The target is the protein with UniProt accession B0R6T4.

Target sequence: MARFGVDEAGKGPVLGSMFAAAVAGDPAAVPDGVADSKRLSADRRAELDDRVRASMRVGVAEVPVDRIDDPETDMNTLTVAAQADALGRVVADGMAGYVDAGDVNEQRFGRRVANRVAADVAVTAEHGADDEYDLVAAASIVAKVARDAHVDALAAAFDADIGSGYPSDSTTREFLAAYVREHGELPECARASWQTSRDALGAAEQSALDEF

Starting antibody Fv: VH: EVQLVESGGGLVKPGGSLRLSCAASGQSFSSANMSWVRQAPGKGLEWVGRIKSRYNSETTDYAAPVQGRFTISRDDSKNTLYLQMNSLKTEDTAVYYCTTEVREESGYYFNYWGQGTLVTVSS VL: DVQMTQSPSSLSASVGDRVTITCRASQGISSALAWYQQRPGKAPNLLIADASSLENGVPSRFSGSGSGTDFTLTISTLQPEDFATYYCQQANSFPLTFGQGTKVEIK

A model of the two together, with the target as the first chain:
């Protein structure tokens, strides 16, 4: 019986898009090694992504920065919508599966995802679902690979090392600081609503004042 | 599922300061938007302020009566929410609850609540 | 700020009674309304979100209705554990605001 798994990547970064991925098919067809996804190199993740796409149905949804910065929504709602969009690309009526919960209340999150999918599906949301269910682990790999490719494309477009795009990454913070210092504004790949972006703008403004 | 336990309440004189802590247990504290809600003795509920998770911008908002005097912060490595209260006034006397903020289709609601900690501001 | 007015402020009822509590917002809030129960000496407990959506574990005797400015909480068959204070909360805009509360007391 065909089932599904859903996860997202890129919820916390200050740079770039978030991605949700859904993987549907026979759980027995999930490639070996997806359960170790957190310990995999980027090359190993890319290899597993290729194998998942070869044996399973895959849907991916991107949430770009301008959607993330929209004050009329929030990241938890965007995660629900992205997971539902990815899932809607691969499911049919009567299918059941697991999603990685992107909010504190698992049952509320699962209901919100199911309500946004046109097909009549049974969604079970759990925290850490990518650690418990191979289809969710496969979706995690697909989402991470999509995010990695997005970050690589951004780095190429800016001809710069931008790091992982996470606020905790010093390379990412250094890129932001340098770009704002040089151009007087955030790069368009930066989530302007993030505290990290506000701090970068504030630091540049203070440095300009200190010159006087 | 999240369990929340507040601490740090006590008696303080007007103009004083106090720091409240809210210890969380259970999964996904780091992804939770968190709020403080207070209740003066024998009175109703009043929203104090909130801090979004780092996955939701990590920004703060405050109710007007506490703006500039209270500061909300979080330490995800310790699963702890903080409320720093400065320049306390007698009208700040209340039980202070920490709570998780959840989004439904059209609004923000408070899903999990701690037991509360009493702050008394009196000369 | 959106002001929330509950009615009545208190009521006395017996086990088995049908209880109705109303809440009015000072401006339209669509369906962005919650109901909370607070038993004496306890923290509030979310009963209903989005005006009518029952939270998991909340007994089916609780129901909510309304939209815009006028909202109702109904307890169809009052039980001993339902003697508490009930608060509505508008969830549409910050600052999030609560009604003054309705105390349901045993008759």
């Amino acid at each position: 019986m065909a089932r599904f798994g859903v996860d997202e990547a890129g919820k916390g970064p200050v740079l770039g898009s978030m991605f949700a991925a859904a993987v549907a098919g026979d759980p027995a067809a999930v490639p070996d090694g997806v359960a170790d996804s957190k310990r995999l190199s980027a090359d190993r993740r890319a290899e597993l992504d290729d194998r998942v796409r070869a044996s399973m149905r895959v849907g991916v949804a991107e949430v770009p920065v301008d959607r993330i910065d929209d004050p009329e929504t929030d990241m938890n709602t965007l995660t629900v919508a992205a997971q539902a969009d990815a899932l809607g690309r691969v499911v049919a009526d009567g299918m059941a599966g697991y999603v990685d919960a992107g909010d504190v209340n698992e049952q509320r999150f699962g209901r919100r995802v199911a309500n946004r999918v046109a097909a009549d599906v049974a969604v079970t949301a759990e925290h850490g679902a990518d650690d418990e269910y191979d289809l969710v682990a496969a979706a995690s790999i697909v989402a991470k690979v999509a995010r990695d490719a997005h970050v690589d494309a951004l780095a190429a477009a800016f001809d710069a090392d931008i790091g992982s795009g996470y606020p905790s990454d010093s390379t990412t913070r250094e890129f932001l600081a340098a770009y704002v210092r040089e151009h007087g504004e955030l790069p368009e790949c930066a989530r302007a609503s993030w505290q990290t972006s506000r701090d970068a703008l504030g630091a540049a403004e203070q440095s300009a004042l200190d010159e006087f | 599922e999240v369990q929340l336990v507040e601490s740090g309440g006590g008696l303080v004189k007007p103009g004083g300061s106090l720091r409240l802590s809210c210890a969380a247990s259970g999964q996904s504290f780091s992804s939770a938007n968190m709020s403080w809600v207070r209740q003066a003795p024998g009175k109703g509920l009043e929203w104090v302020g909130r801090i979004k998770s780092r996955y939701n911008s990590e920004t703060t908002d405050y109710a007007a009566p506490v703006q500039g005097r209270f500061t909300i912060s979080r330490d995800d490595s310790k699963n702890t929410l903080y409320l720093q209260m400065n320049s306390l006034k007698t009208e700040d006397t209340a039980v202070y609850y920490c709570t998780t903020e959840v989004r439904e289709e059209s609004g923000y609601y408070f899903n999990y609540w701690g037991q509360g900690t009493l702050v008394t501001v009196s000369s | 700020d959106v002001q929330m007015t509950q009615s009545p402020s208190s009521l006395s009822a017996s086990v088995g009674d049908r209880v109705t509590i109303t809440c009015r917002a000072s401006q339209g809030i669509s369906s962005a309304l919650a109901w909370y129960q607070q038993r004496p000496g306890k923290a509030p407990n979310l009963l209903i979100a989005d005006a009518s959506s029952l939270e998991n574990g909340v007994p089916s005797r609780f129901s909510g209705s309304g939209s815009g400015t006028d909202f109702t909480l109904t307890i169809s068959t009052l039980q001993p554990e339902d003697f508490a204070t009930y608060y509505c909360q508008q969830a549409n805009s910050f600052p999030l605001t609560f009604g003054q509360g309705t105390k349901v007391e045993i008759k």

Every structure and every effect on binding described here is a computational prediction, not a measurement.

The first mutant, H:N111E, is predicted to bind far more tightly than the starting design. (H: and L: mark the antibody's heavy and light chains, each numbered sequentially, and target residues have no prefix.) H:N111 sits in CDR-H3 and forms a hydrogen bond with N105. The glutamate keeps that bond, rests against N105 and adds a salt bridge to R108, while H:S28 gains contact with V104. Replacing a neutral amide with a negative charge beside an arginine is the likely source of the gain. This mutant becomes the running best.

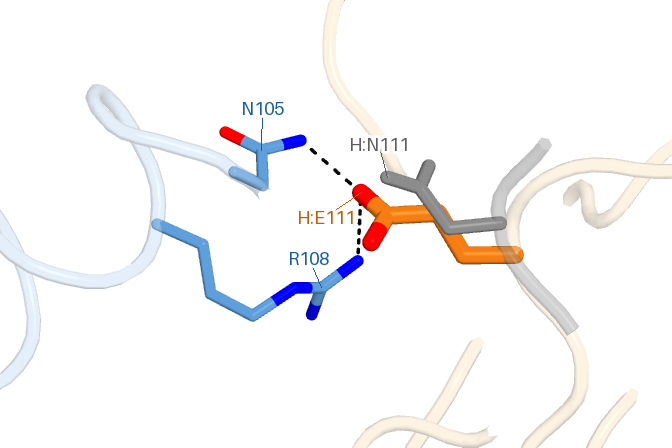
H:N111E with target residues N105 and R108, showing the old side chain in gray, the new one in orange and the target's residues in blue. The close-ups each come from a single predicted structure, whose polar contacts are dashed; the text follows the consensus of the predictions, so the two can differ.

H:N33W, in CDR-H1, scores below the running best. The asparagine only grazes D74 and N76, whereas the tryptophan lies against D74. New contacts appear elsewhere, including one between H:Y55 and M75, but H:N56 loses its hold on M75, and H:R103 loses its hydrogen bond to the backbone of E72. The large ring may be making its own contact at the expense of its neighbours. H:N33 stays.

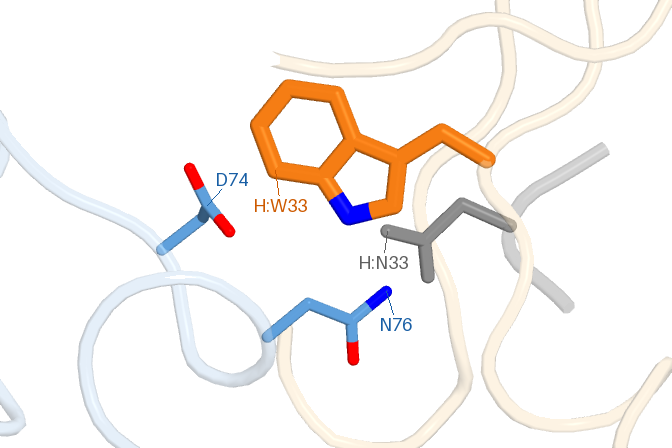
H:N33W with target residues D74 and N76.

The double mutant H:N56L/H:E111L is predicted to destabilize the complex severely. In the running best, H:N56 of CDR-H2 touches M75 and hydrogen-bonds to its backbone, while H:E111 engages N105 and R108. A leucine side chain can form neither hydrogen bonds nor salt bridges, so the loss of these polar links is a plausible cause. However, the mutant cannot be placed reliably on the target, leaving its contacts unknown, and the blame cannot be divided between the mutations. Neither is kept.

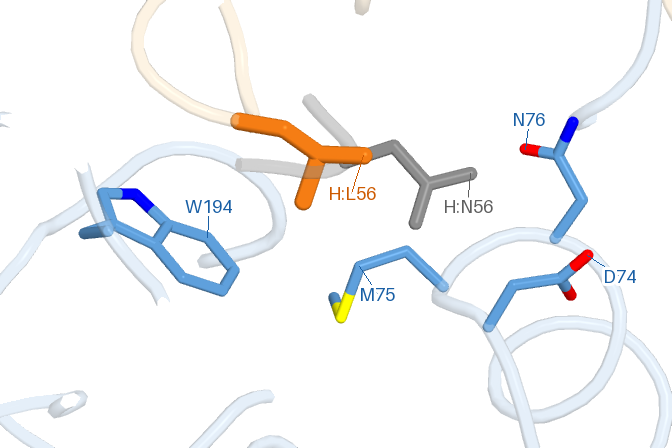
H:N56L with target residues D74, M75, N76 and W194.

With H:N56Q, the antibody is predicted to bind more weakly. Glutamine carries the same amide as asparagine on a chain one carbon longer. It lies against D74 and M75, but its hydrogen bond moves from the backbone of M75 to that of T73. Although H:Y55 gains contact with M75 and W194, H:R103 leaves D74, and H:E105 loses its salt bridges to R112 and R116. The extra length may shift how the loops sit, a reminder that even a conservative mutation can have distant effects. The running best is unchanged.

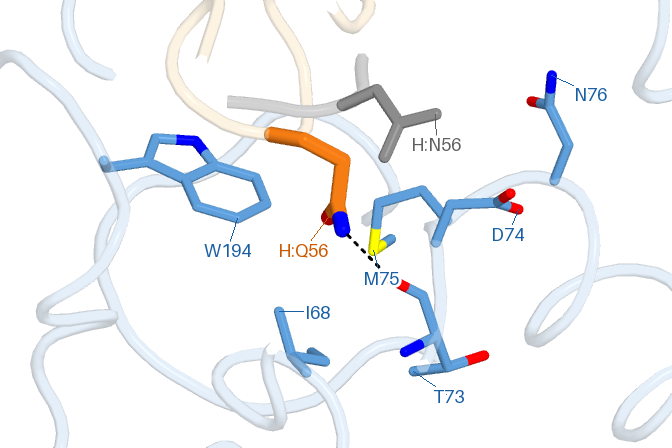
H:N56Q with nearby target residues, including T73, D74, M75 and W194.

H:Y55I/H:R103N scores far below the running best. In CDR-H2, the isoleucine touches K11 as the tyrosine does. In CDR-H3, the asparagine preserves the arginine's contact with D74 and its main-chain hydrogen bond to R112, but trades the bond to the E72 backbone for bonds to D74 and T77. Elsewhere, CDR-H1 gains contacts with H127, while H:S57 parts from W194 and the H:E105 salt bridges disappear. The new hydrogen bonds apparently do not make up for what is lost, though either mutation could be responsible. Both are dropped.

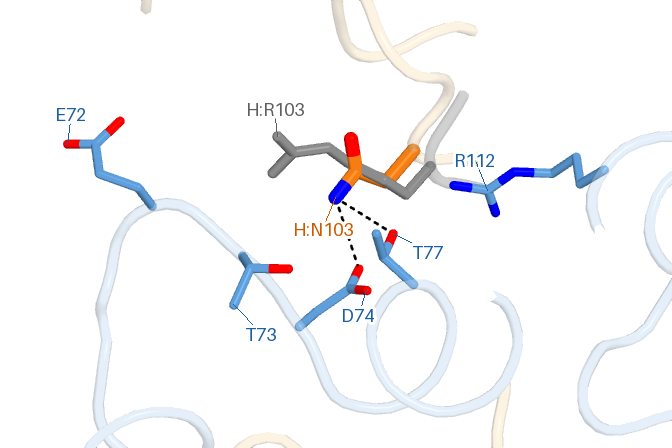
H:R103N with target residues E72, T73, D74, T77 and R112.

H:N33Y is predicted to diminish binding. Unlike the lightly engaged asparagine, the tyrosine presses on D74 and hydrogen-bonds to the M75 backbone. Meanwhile, H:N56 loses both its own bond to that backbone and its packing against M75, just as it does with tryptophan at H:33. The shared pattern suggests that a bulky aromatic here competes with H:N56 for the same stretch of target loop. The asparagine is again retained.

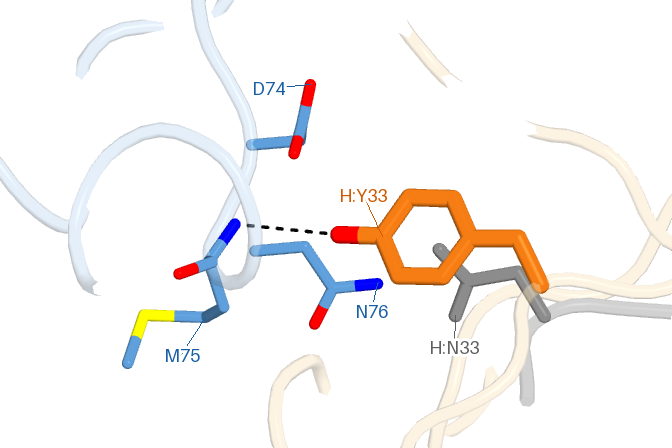
H:N33Y with target residues D74, M75 and N76.

The pair H:N56D/L:A49Y is predicted to stabilize the complex. L:A49, a framework residue, has no consistent contact with the target, but the longer tyrosine reaches R111 and forms a hydrogen bond. The aspartate, about the size of the asparagine it replaces, preserves the contacts with M75 and also touches D74, although this brings like charges together. H:S57 exchanges its contact with W194 for a hydrogen bond to the S193 backbone, the backbone of H:S31 bonds to N76, and H:E105 loses its salt bridge to R112. The new link to R111 may outweigh some repulsion near D74, but neither mutation is tested alone, so the credit belongs to the pair. Both enter the running best.

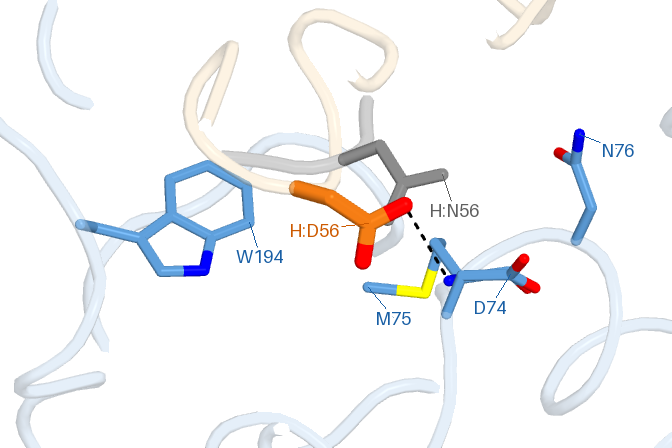
H:N56D with target residues D74, M75, N76 and W194.

H:V102Y, in CDR-H3, scores about level with the running best. The valine rests against R108, and the tyrosine does the same while adding a hydrogen bond to it. H:E104 gains contact with R112, but H:V2 comes away from V104 and H:S28 from H127. These gains and losses seem to cancel, and the mutation is not carried forward.

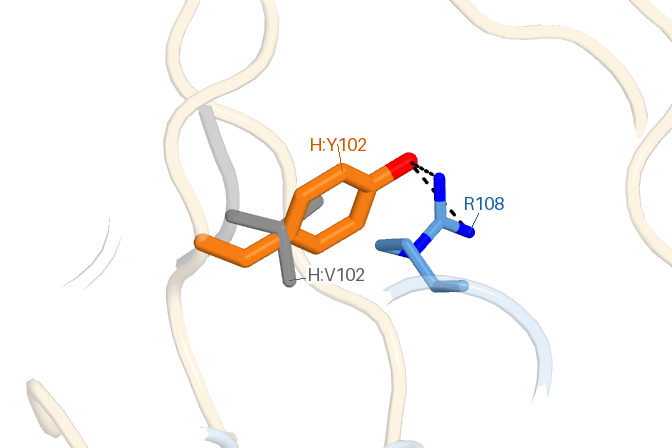
H:V102Y with target residue R108.

At the same position, H:V102D is predicted to weaken binding. The aspartate keeps the valine's contact with R108 and forms a salt bridge with it, but also sits near the negatively charged D103. The contact of H:V2 with V104 and the bond from H:S31 to N76 are lost as well. Since R108 already has an acidic partner in H:E111, another may add too little to offset repulsion from D103. A new charge has to suit all of its neighbours. The running best keeps its valine.

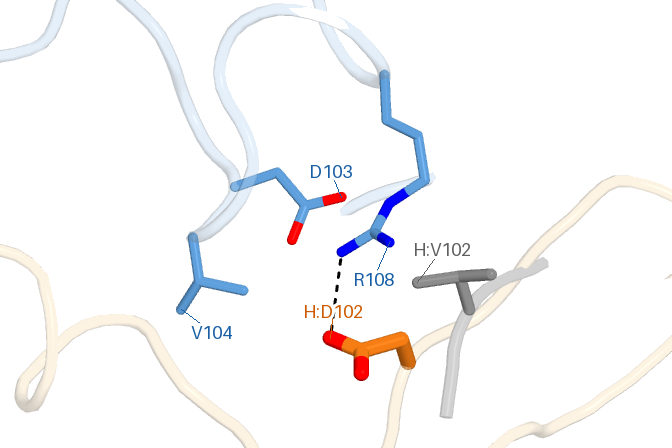
H:V102D with target residues D103, V104 and R108.

H:V102M also scores below the running best. Methionine lies against R108 as valine does, so the local contacts do not explain the result. Farther away, H:S57 and H:T59 gain contact with W194 and Q195, respectively, while H:Y55 leaves G12 and M75 and H:D56 leaves D74. This shift in CDR-H2, or the cost of ordering a flexible side chain, might contribute. The mutation is set aside.

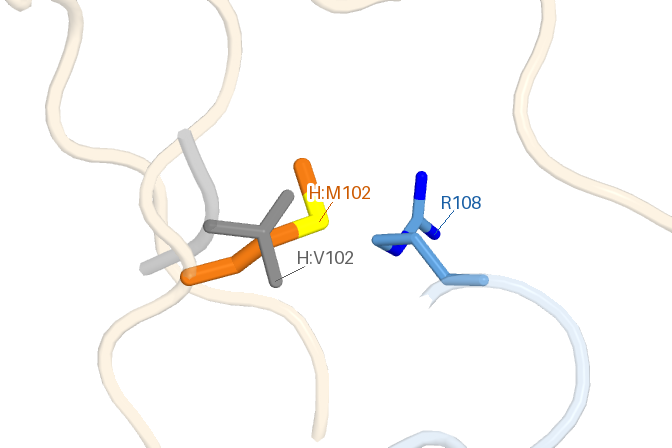
H:V102M with target residue R108.

H:V102W is predicted to boost binding slightly. The tryptophan takes over the valine's contact with R108. Around it, H:E104 switches a salt bridge from R108 to R112, L:E55 loses its salt bridge to R108, and H:Y112 no longer touches V104. A broad indole ring is generally a good partner for arginine's flat, charged group, which may give it a small edge despite those losses. Tyrosine's neutral result suggests that being aromatic is not sufficient in itself. H:W102 joins the running best.

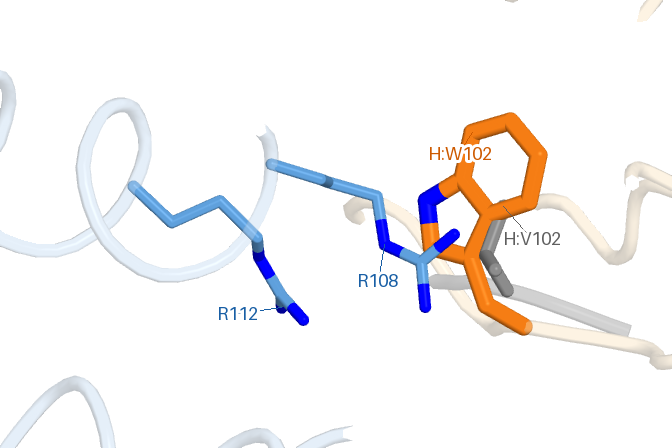
H:V102W with target residues R108 and R112.

The mutant H:Y112L is predicted to bind more weakly. In the running best, this tyrosine at the end of CDR-H3 lies against N105 and hydrogen-bonds to it. Leucine, shorter and without a hydroxyl, makes no lasting contact with the target, and H:E1 now sits close to the like-charged E106. The tyrosine's reach toward N105 probably matters, and it stays.

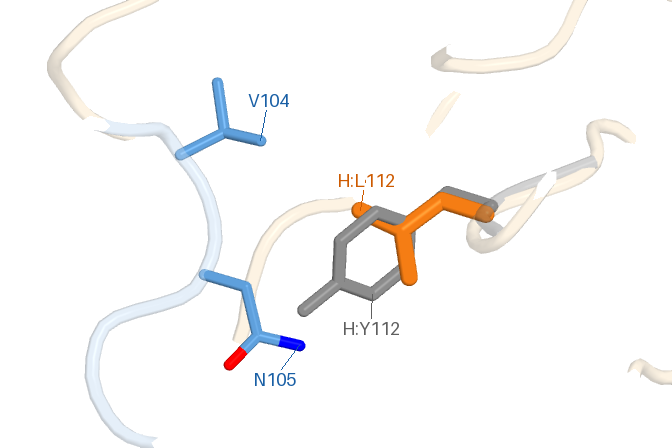
H:Y112L with target residues V104 and N105.

H:S28F, in CDR-H1, leaves predicted binding essentially unchanged. The serine touches V104 and H127 and forms a hydrogen bond with the histidine. Phenylalanine touches the same residues without that bond, and some CDR-H2 contacts rearrange. Its larger nonpolar surface may roughly repay the lost polar interaction. The running best retains serine.

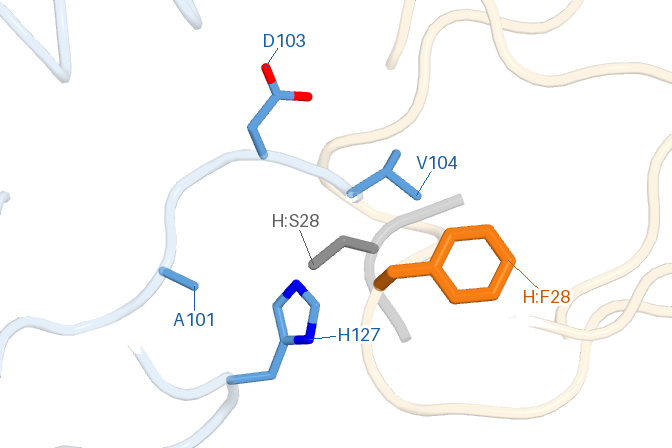
H:S28F with target residues A101, D103, V104 and H127.

H:E111D scores above the running best. The aspartate keeps both the hydrogen bond to N105 and the salt bridge to R108, while giving up the glutamate's packing against N105. H:Y112 loses its hydrogen bond to N105, but H:A32 now meets V104 and L:Y49 settles against R111. A shorter, less flexible acid may supply the same polar links while letting the neighbouring surfaces come closer. The mutation is kept.

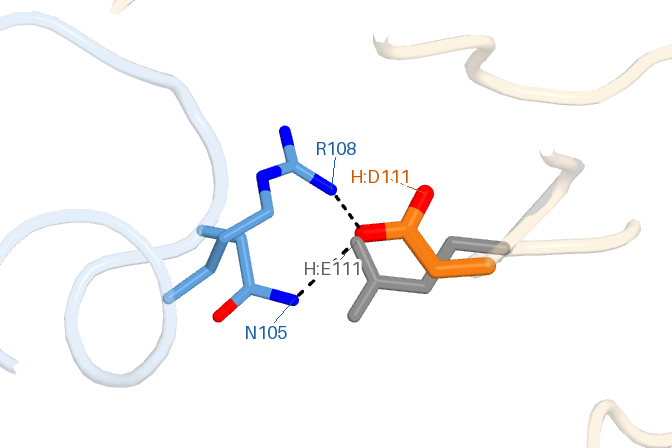
H:E111D with target residues N105 and R108.

The best design overall carries H:N56D/H:V102W/H:N111D/L:A49Y relative to the start. It is predicted to bind far more tightly than the starting antibody, and its interface is modelled with confidence.

Final sequence: VH: EVQLVESGGGLVKPGGSLRLSCAASGQSFSSANMSWVRQAPGKGLEWVGRIKSRYDSETTDYAAPVQGRFTISRDDSKNTLYLQMNSLKTEDTAVYYCTTEWREESGYYFDYWGQGTLVTVSS VL: DVQMTQSPSSLSASVGDRVTITCRASQGISSALAWYQQRPGKAPNLLIYDASSLENGVPSRFSGSGSGTDFTLTISTLQPEDFATYYCQQANSFPLTFGQGTKVEIK

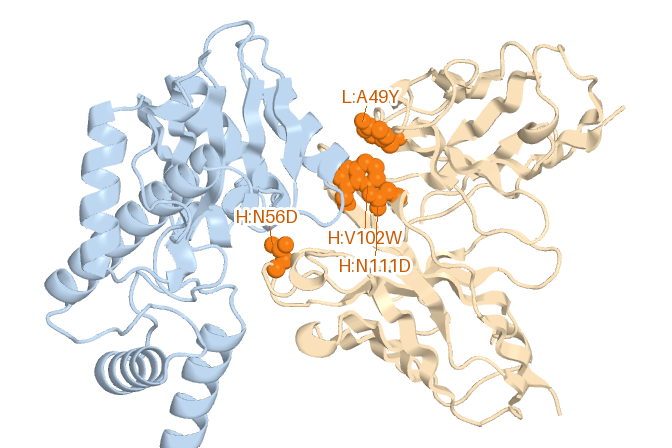
The whole final complex, with the target in pale blue, the antibody in pale orange and the side chains that differ from the start as orange spheres.

Against this target, the predictions favor a binder that complements the helical arginines R108, R111 and R112 and the adjacent loop residues V104 and N105. The clearest preference is for an acid at H:111 that links N105 and R108, with aspartate ahead of glutamate. At H:102, tryptophan against R108 is narrowly preferred to valine, and at H:112, tyrosine beside N105 is preferred to leucine. H:E104 pairs with R111 and R112 in the final model, though it is never varied. Tyrosine at L:49 also reaches R111 and is favored in combination with aspartate at H:56.

Along the target stretch from E72 to N76, the predictions favor a short polar residue at H:56 that bonds to the M75 backbone, with H:Y55 and H:R103 left in place. Over by V104 and H127, H:28 accepts either serine or phenylalanine. The changes to avoid are bulky aromatics at H:33, glutamine at H:56, aspartate or methionine at H:102, and leucines at H:56 and H:111 together. Several of these make new contacts yet are predicted to diminish binding, so each new contact is best weighed against those it displaces.